# Side-chain chemistry of a minibinder against a PPC domain-containing protein

A charged protein surface is a demanding binding site, because polar groups give up contact with water when they are covered and need suitable partners in return. The site considered here, on a PPC domain-containing protein from Hyphomicrobiales, intersperses acidic and basic side chains with a few hydrophobic ones.

Target sequence: MVDVIARAQMGEVIWAQLDRDADLYTEILEICRRENIRSGVVLNIVGGLRKARLSLPVVSTSIDAPPGILELEGMMEAQGIGTIGYSADTYDSEHTSGIIYHAGEPNLHIHLTITHEGKSYMGHLIEGCIVRSLHPRSHFTIVLAKTPGALLNFRVSEEKTEKYPNGLPIHDLVQE

The starting design is a helical minibinder of 64 residues: DLEYMREKFWYELRIRAAGHKYDAYNSPEYSEEEKKYNKEKTLKEIEELKEELKKLIEAYKAAN

Predicted structure:
Amino acid sequence: MVDVIARAQMGEVIWAQLDRDADLYTEILEICRRENIRSGVVLNIVGGLRKARLSLPVVSTSIDAPPGILELEGMMEAQGIGTIGYSADTYDSEHTSGIIYHAGEPNLHIHLTITHEGKSYMGHLIEGCIVRSLHPRSHFTIVLAKTPGALLNFRVSEEKTEKYPNGLPIHDLVQE
Amino acid sequence: DLEYMREKFWYELRIRAAGHKYDAYNSPEYSEEEKKYNKEKTLKEIEELKEELKKLIEAYKAAN
């Protein structure tokens, strides 16, 4: 049984090519602001990085353990997908993954997989992933789509816990 | 108010992103001359962003 369903149509699809040395997270967020994307999907992220920062679980035995930060430098391939939501709250709030969602901004929930020296790593995209290219006009490509009709509304829920006395944060999928 | 929070966030984000770019110039792909040039350029960018953030905060406090 599926708990929540919201329906949307695939809206405008946006292709973006990032410049060398761009910060991947920051550029996606800037695109979302410029194009007024509050509900969307990251259909793909494809390209190379020379620095990566990812937030990921490092303690597998505790649901409440804070995530760690993976930092890698050097030549890396990257791929990713994700969702774009929104929060109209008047204050910043922390997701249970330790990522801060900022009031009035799109919420980027993007999983990025990278390869580094023959190994693969996956985590949440945060700022600090720097585009690598020999040429200033890189081939780093992002494809986004607007999905009006459904919204991942990041909010603090009514469920209070010892760790979250003001309410457990959730991505509340709603039909618009 | 929300618009102030959004503008403040954008300056702070850009400053952090520039900081990560600064650190990335430590990569062995760069010559020492390239590291020096790009790090100096990036530090100037960070200082300019910090000055704009300071102006934003001061203007908001003066109006509220």

None of these binders has been made or assayed, and all structures and outcomes are computed. Each trial mutates the template, meaning the best design so far.

## 1. Positions 9 and 25

Mutating F to W at position 9 and Y to W at position 25 gives a better predicted binder. W9 keeps the packing against target L29, H102 and E105 and adds a hydrogen bond to H102. W25 loses the hydrogen bond to target D21 but rests against R20 and D21. Elsewhere, binder E7 and E34 gain salt bridges to target R33 and R20, respectively, while binder Y30 loses its hydrogen bonds. Both mutations enter the template, although neither can be credited separately.

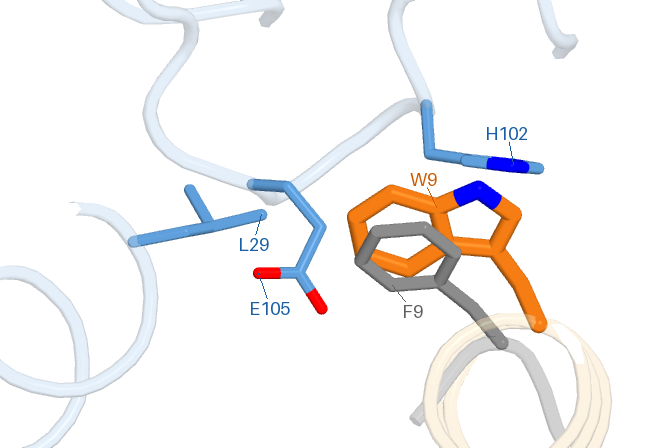
F to W at position 9 beside target L29, H102 and E105, with the old side chain gray, the new one orange and target residues blue. Throughout, dashed lines are the polar contacts of just the one model drawn; a bond that most other predictions lack is treated as absent in the text.

## 2. Position 34

With E to S at position 34, the design is far less likely to bind, by the model. E34, in the second helix, forms a salt bridge with target R20, and the variant cannot be placed reliably. Serine is probably too short, as well as uncharged, to replace that link in this template.

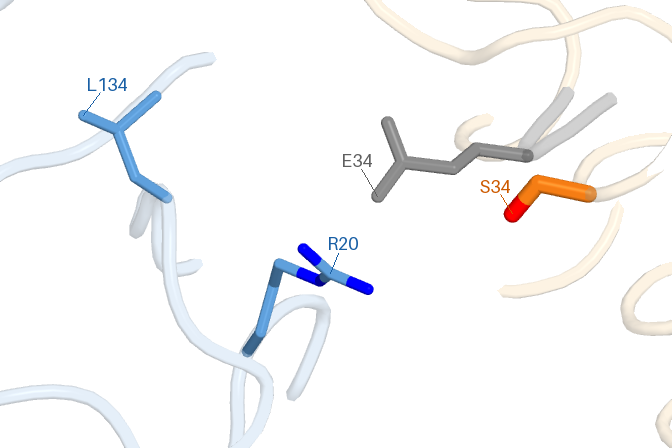
E to S at position 34, with target R20 and L134.

## 3. Positions 7, 9, 17 and 24

This trial combines E to Q at position 7, W to N at position 9, A to Y at position 17 and A to K at position 24, and predicted affinity falls sharply. No dependable complex emerges. The mutations remove the charge paired with target R33 and the ring against L29 and H102, while enlarging alanines that touch target D23, T26 and I130. Any of these could be responsible.

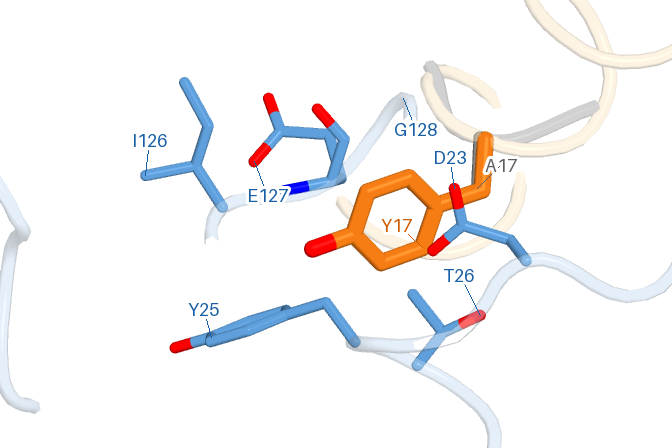
A to Y at position 17, overlaid on the earlier design's pose, near target D23, T26 and E127.

## 4. Position 17

On its own, A to N at position 17 is expected to hurt greatly. The alanine methyl sits against target D23 and T26, and asparagine leaves the binding geometry uncertain. Although an amide could in principle hydrogen-bond to these residues, the space may be too tight for it.

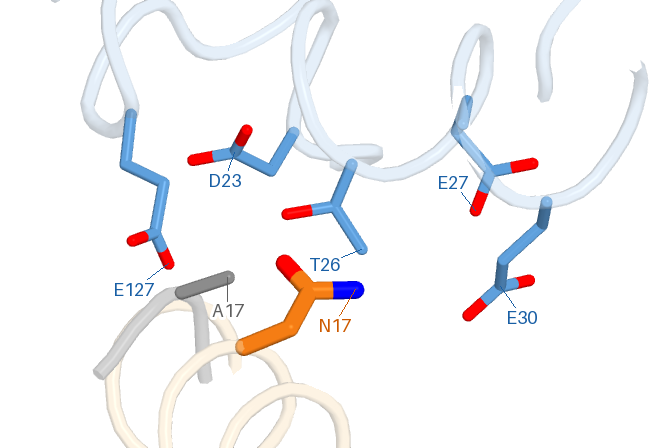
A to N at position 17, with target D23, T26 and E127.

## 5. Positions 2, 10, 15 and 20

A variant with L to I at position 2, W to F at position 10, I to L at position 15 and H to R at position 20 underperforms in silico. I2 touches target T90 instead of A103, F10 keeps the tryptophan's partners, and position 15 stays off the interface. R20 trades a hydrogen bond to target K51 for salt bridges with target D23 and E127, while binder D23 loses its bridge to K51. The new ion pairs may not repay that disruption, but no mutation is isolated.

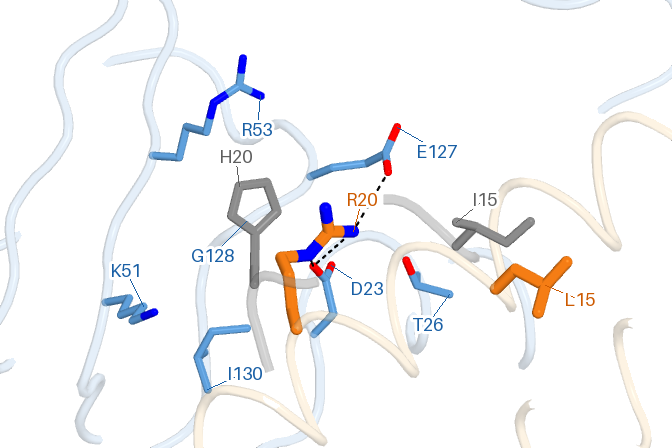
H to R at position 20 and I to L at position 15, with target D23, K51, R53 and E127.

## 6. Position 29

Predicted affinity falls with E to F at position 29. This loop glutamate pairs with target R50 and R132, whereas phenylalanine lies against target M75. Binder S27 also loses its hold on R50, although other neighbors gain contacts there. The hydrophobic contact seems a poor substitute for a polar group beside these arginines.

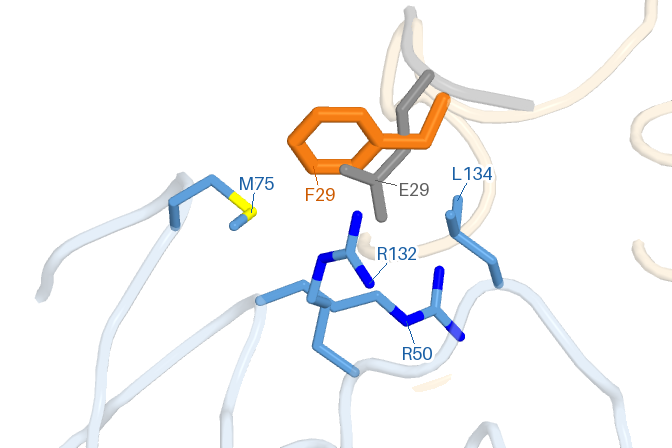
E to F at position 29, among target R50, M75, R132 and L134.

## 7. Position 25

Changing W to Q at position 25 yields a far better predicted binder. The indole's packing against target R20 and D21 gives way to a hydrogen bond with D21, and binder Y30 regains hydrogen bonds to target D21 and R50. The slimmer amide plausibly lets this polar cluster settle, outweighing the lost bridge between binder E34 and target R20. Q25 joins the template.

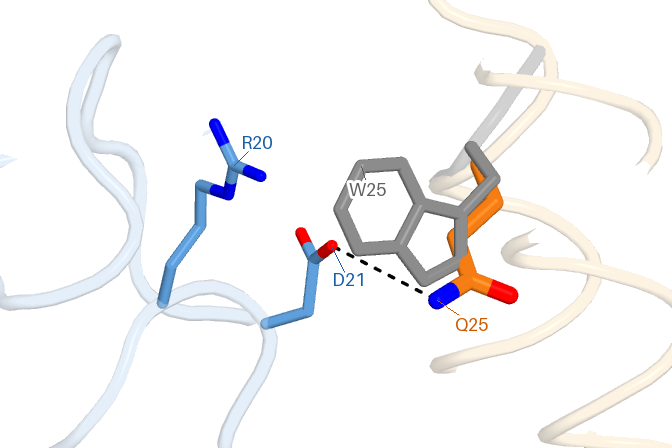
W to Q at position 25, beside target R20 and D21.

## 8. Positions 20 and 62

Together, H to Y at position 20 and A to K at position 62 are expected to hurt. Tyrosine keeps the histidine's packing but hydrogen-bonds to target R53 instead of K51, and binder D23 again loses its salt bridge to K51. Since position 62 makes no lasting contact, the larger ring at position 20 is the likelier cause.

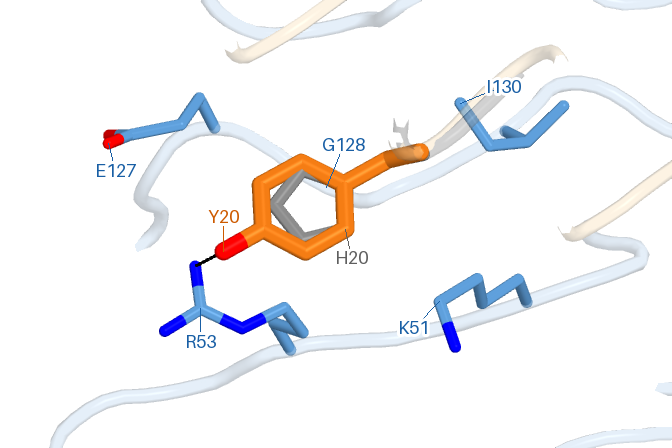
H to Y at position 20, with target K51, R53, E127, G128 and I130.

## 9. Positions 17, 24, 29 and 30

The combination of A to V at position 17, A to V at position 24, E to A at position 29 and Y to F at position 30 underperforms badly in silico. The model finds no convincing placement. Branched valines may crowd target T26 and I130, while the loop gives up the carboxylate facing target R50 and R132 and the hydroxyl near R20, D21 and R50. These effects cannot be separated.

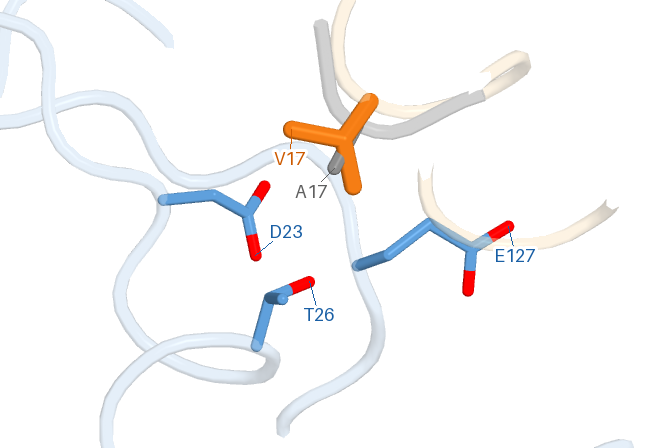
A to V at position 17, near target D23, T26 and E127.

## 10. Positions 25 and 55

Introducing Q to Y at position 25 with K to E at position 55 makes a much poorer predicted binder. Tyrosine still hydrogen-bonds to target D21 and adds packing there, but binder S27 loses its hydrogen bond to target R50. Position 55 has no stable partner before or after. These modest contact changes do not explain so large a decline.

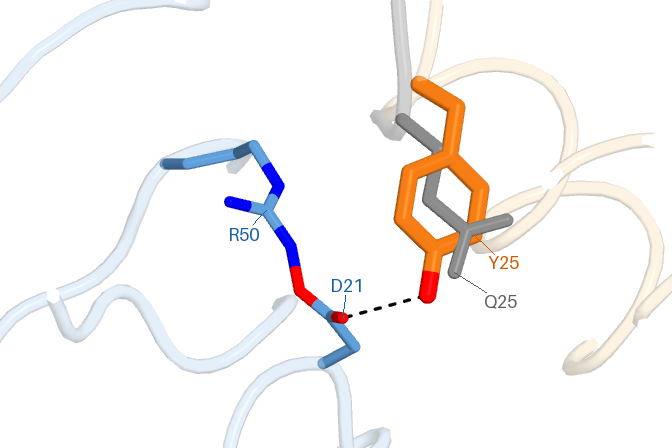
Q to Y at position 25, with target D21 and R50.

## 11. Position 29

After E to Q at position 29, predicted affinity falls steeply. Salt bridges with target R50 and R132 are replaced by a hydrogen bond to R50, and binder A17 loses contact with target T26. Because glutamine is nearly the size of glutamate, the negative charge appears to matter in this template.

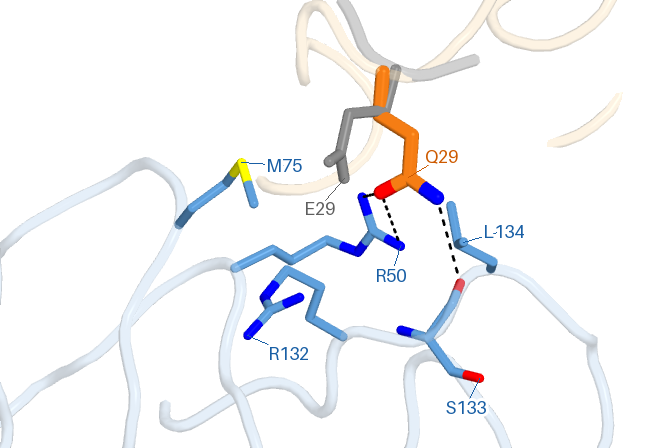
E to Q at position 29, near target R50, R132 and S133.

## 12. Positions 17, 25, 26 and 38

Combining A to S at position 17, Q to F at position 25, N to D at position 26 and N to Y at position 38 leaves predicted affinity about level. S17 keeps the alanine's packing and adds hydrogen bonds to target D23 and T26, and Y38 gains one to target R20. F25 touches target D21 without hydrogen bonding, while position 26 stays unengaged. Gains and losses may cancel, and the template is retained.

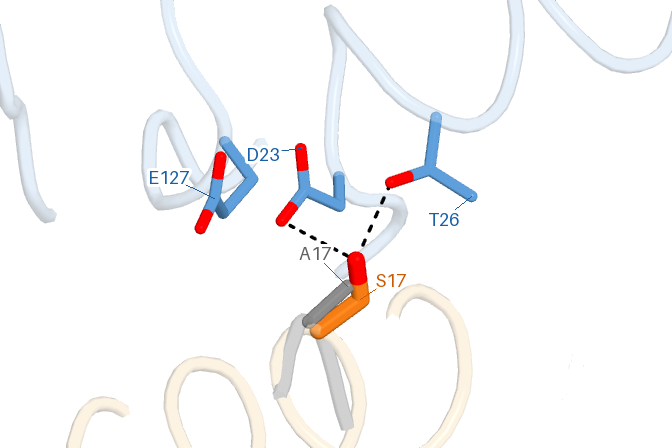
A to S at position 17, with target D23, T26 and E127.

## 13. Position 26

Taken alone, N to D at position 26 makes little difference in silico. Neither side chain contacts the target persistently, which suggests that this mutation also contributes little to the preceding trial. It is not carried forward.

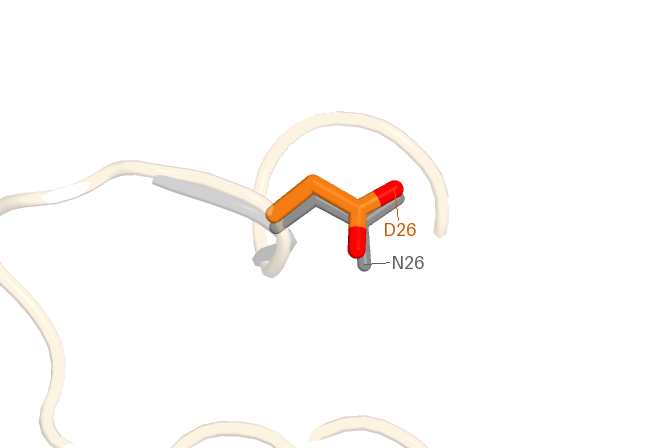
N to D at position 26, with no target residue near enough to be drawn.

## 14. Position 29

The mutation E to R at position 29 makes the design much less likely to bind, by the model. No reliable arrangement is found. A positive side chain replaces the acid paired with target R50 and R132, so repulsion is a reasonable explanation.

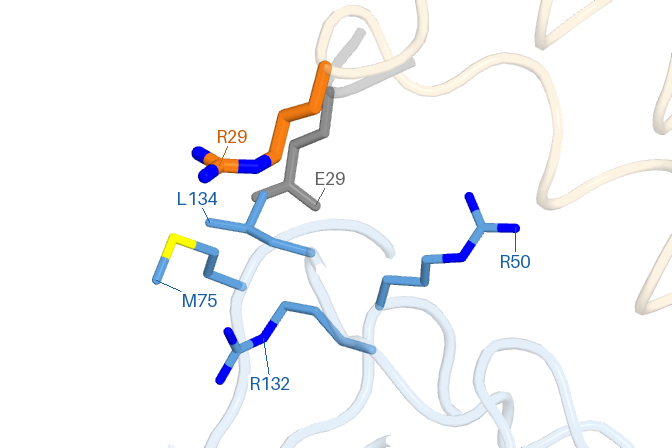
E to R at position 29, among target R50, M75, R132 and L134.

## 15. Positions 7 and 30

Pairing E to R at position 7 with Y to R at position 30 is expected to hurt substantially. Position 7 loses its salt bridge to target R33. R30 pairs with target D21 but also approaches R20 and R50, with which the tyrosine forms hydrogen bonds. A neutral hydroxyl probably suits this mixed cluster better, though either mutation could drive the loss.

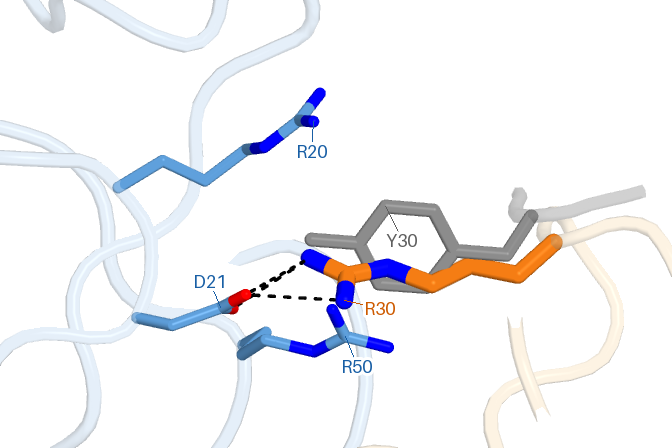
Y to R at position 30, beside target R20, D21 and R50.

## 16. Position 6

A far poorer predicted binder results from R to E at position 6. Despite lying near target R33, the arginine forms a salt bridge with target E105 and a hydrogen bond to the G104 backbone. The variant has no well-defined binding mode, presumably because glutamate cannot donate that bond and would repel E105.

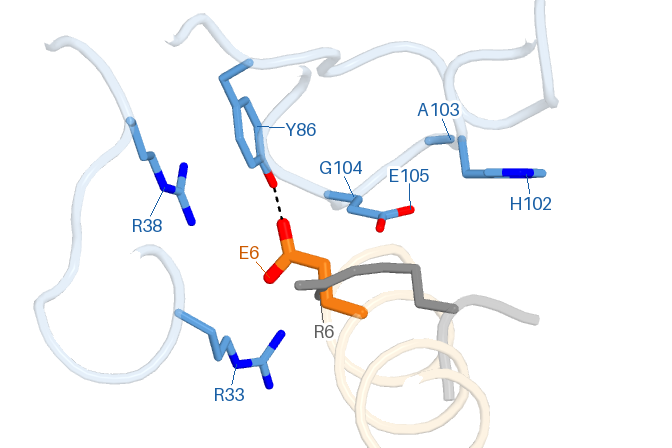
R to E at position 6, with target R33, H102, G104 and E105.

## 17. Positions 5, 11, 17 and 29

With M to R at position 5, Y to L at position 11, A to S at position 17 and E to Q at position 29, predicted affinity rises. All four mutations enter the template. S17 adds hydrogen bonds to target D23 and T26, and Q29 exchanges its salt bridges for hydrogen bonds to target R50 and the S133 backbone. Position 5 loses a backbone hydrogen bond and now only grazes target H102, while position 11 remains off the interface. Binder L2 gains packing against target D89, and W9 against target I100 and Y101.

Since Q29 alone is strongly unfavorable in trial 11, the accompanying mutations apparently offset its cost or alter its setting, but none can be singled out.

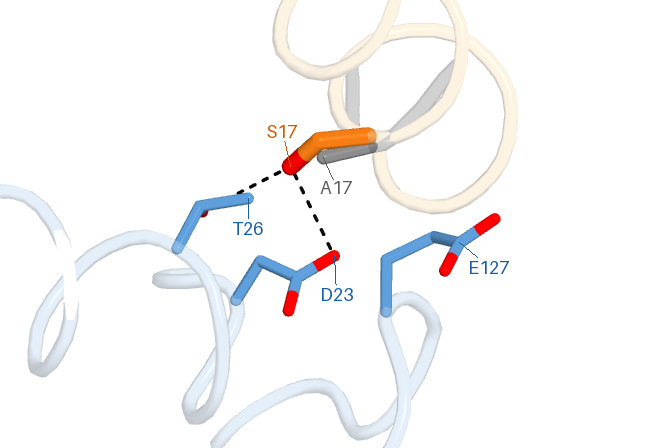
A to S at position 17, beside target D23, T26 and E127.

## 18. Positions 54 and 58

A design carrying K to Q at position 54 and E to D at position 58 performs about as well as the template in silico. Both positions lie in the second helix and lack steady contact with the target before or after. Neither mutation is kept.

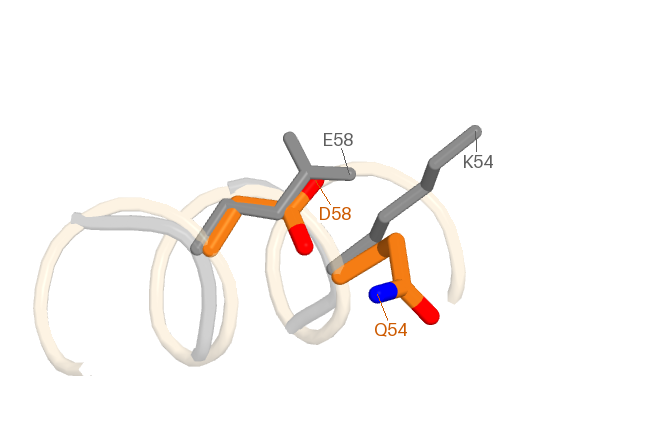
K to Q at position 54 and E to D at position 58, with no target residue close enough to show.

## The final design and what the predictions favor

The best design comes from trial 17: DLEYRREKWWLELRIRSAGHKYDAQNSPQYSEEEKKYNKEKTLKEIEELKEELKKLIEAYKAAN

It differs from the start by R5, W9, L11, S17, Q25 and Q29, and is a far better predicted binder, with a confidently modelled interface.

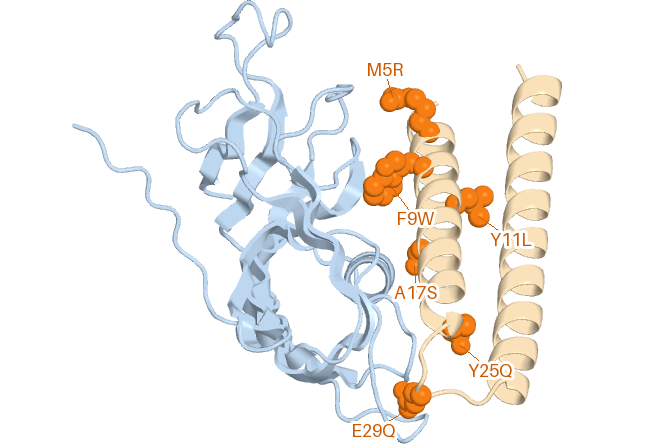
The final complex, with the target pale blue, the binder pale orange and side chains that differ from the start as orange spheres.

The first helix and the following loop carry the interface. At one end, the predictions favor large nonpolar side chains, with binder W9 and W10 around target L29 and binder L13 against target Y25 and T26. Complementary charges run alongside, as binder R6, E7, R16 and D23 pair with target E105, R33, E127 and K51, respectively. Positions 13, 16 and 23 are never varied, so their roles rest on contacts alone. Mid-helix, the model favors a small residue at position 17, alanine or serine, and histidine at position 20.

Toward the loop, the favored designs keep alanine at position 24, glutamine rather than tryptophan at position 25, and hydrogen-bonding S27 and Y30 by target R50. Position 29 prefers glutamate, with glutamine succeeding only alongside the other mutations of trial 17. The predictions argue against an acid at position 6, bulk at position 17, a basic or aromatic residue at position 29, and, less certainly, arginine at position 30 or any change that disturbs the contacts with target K51.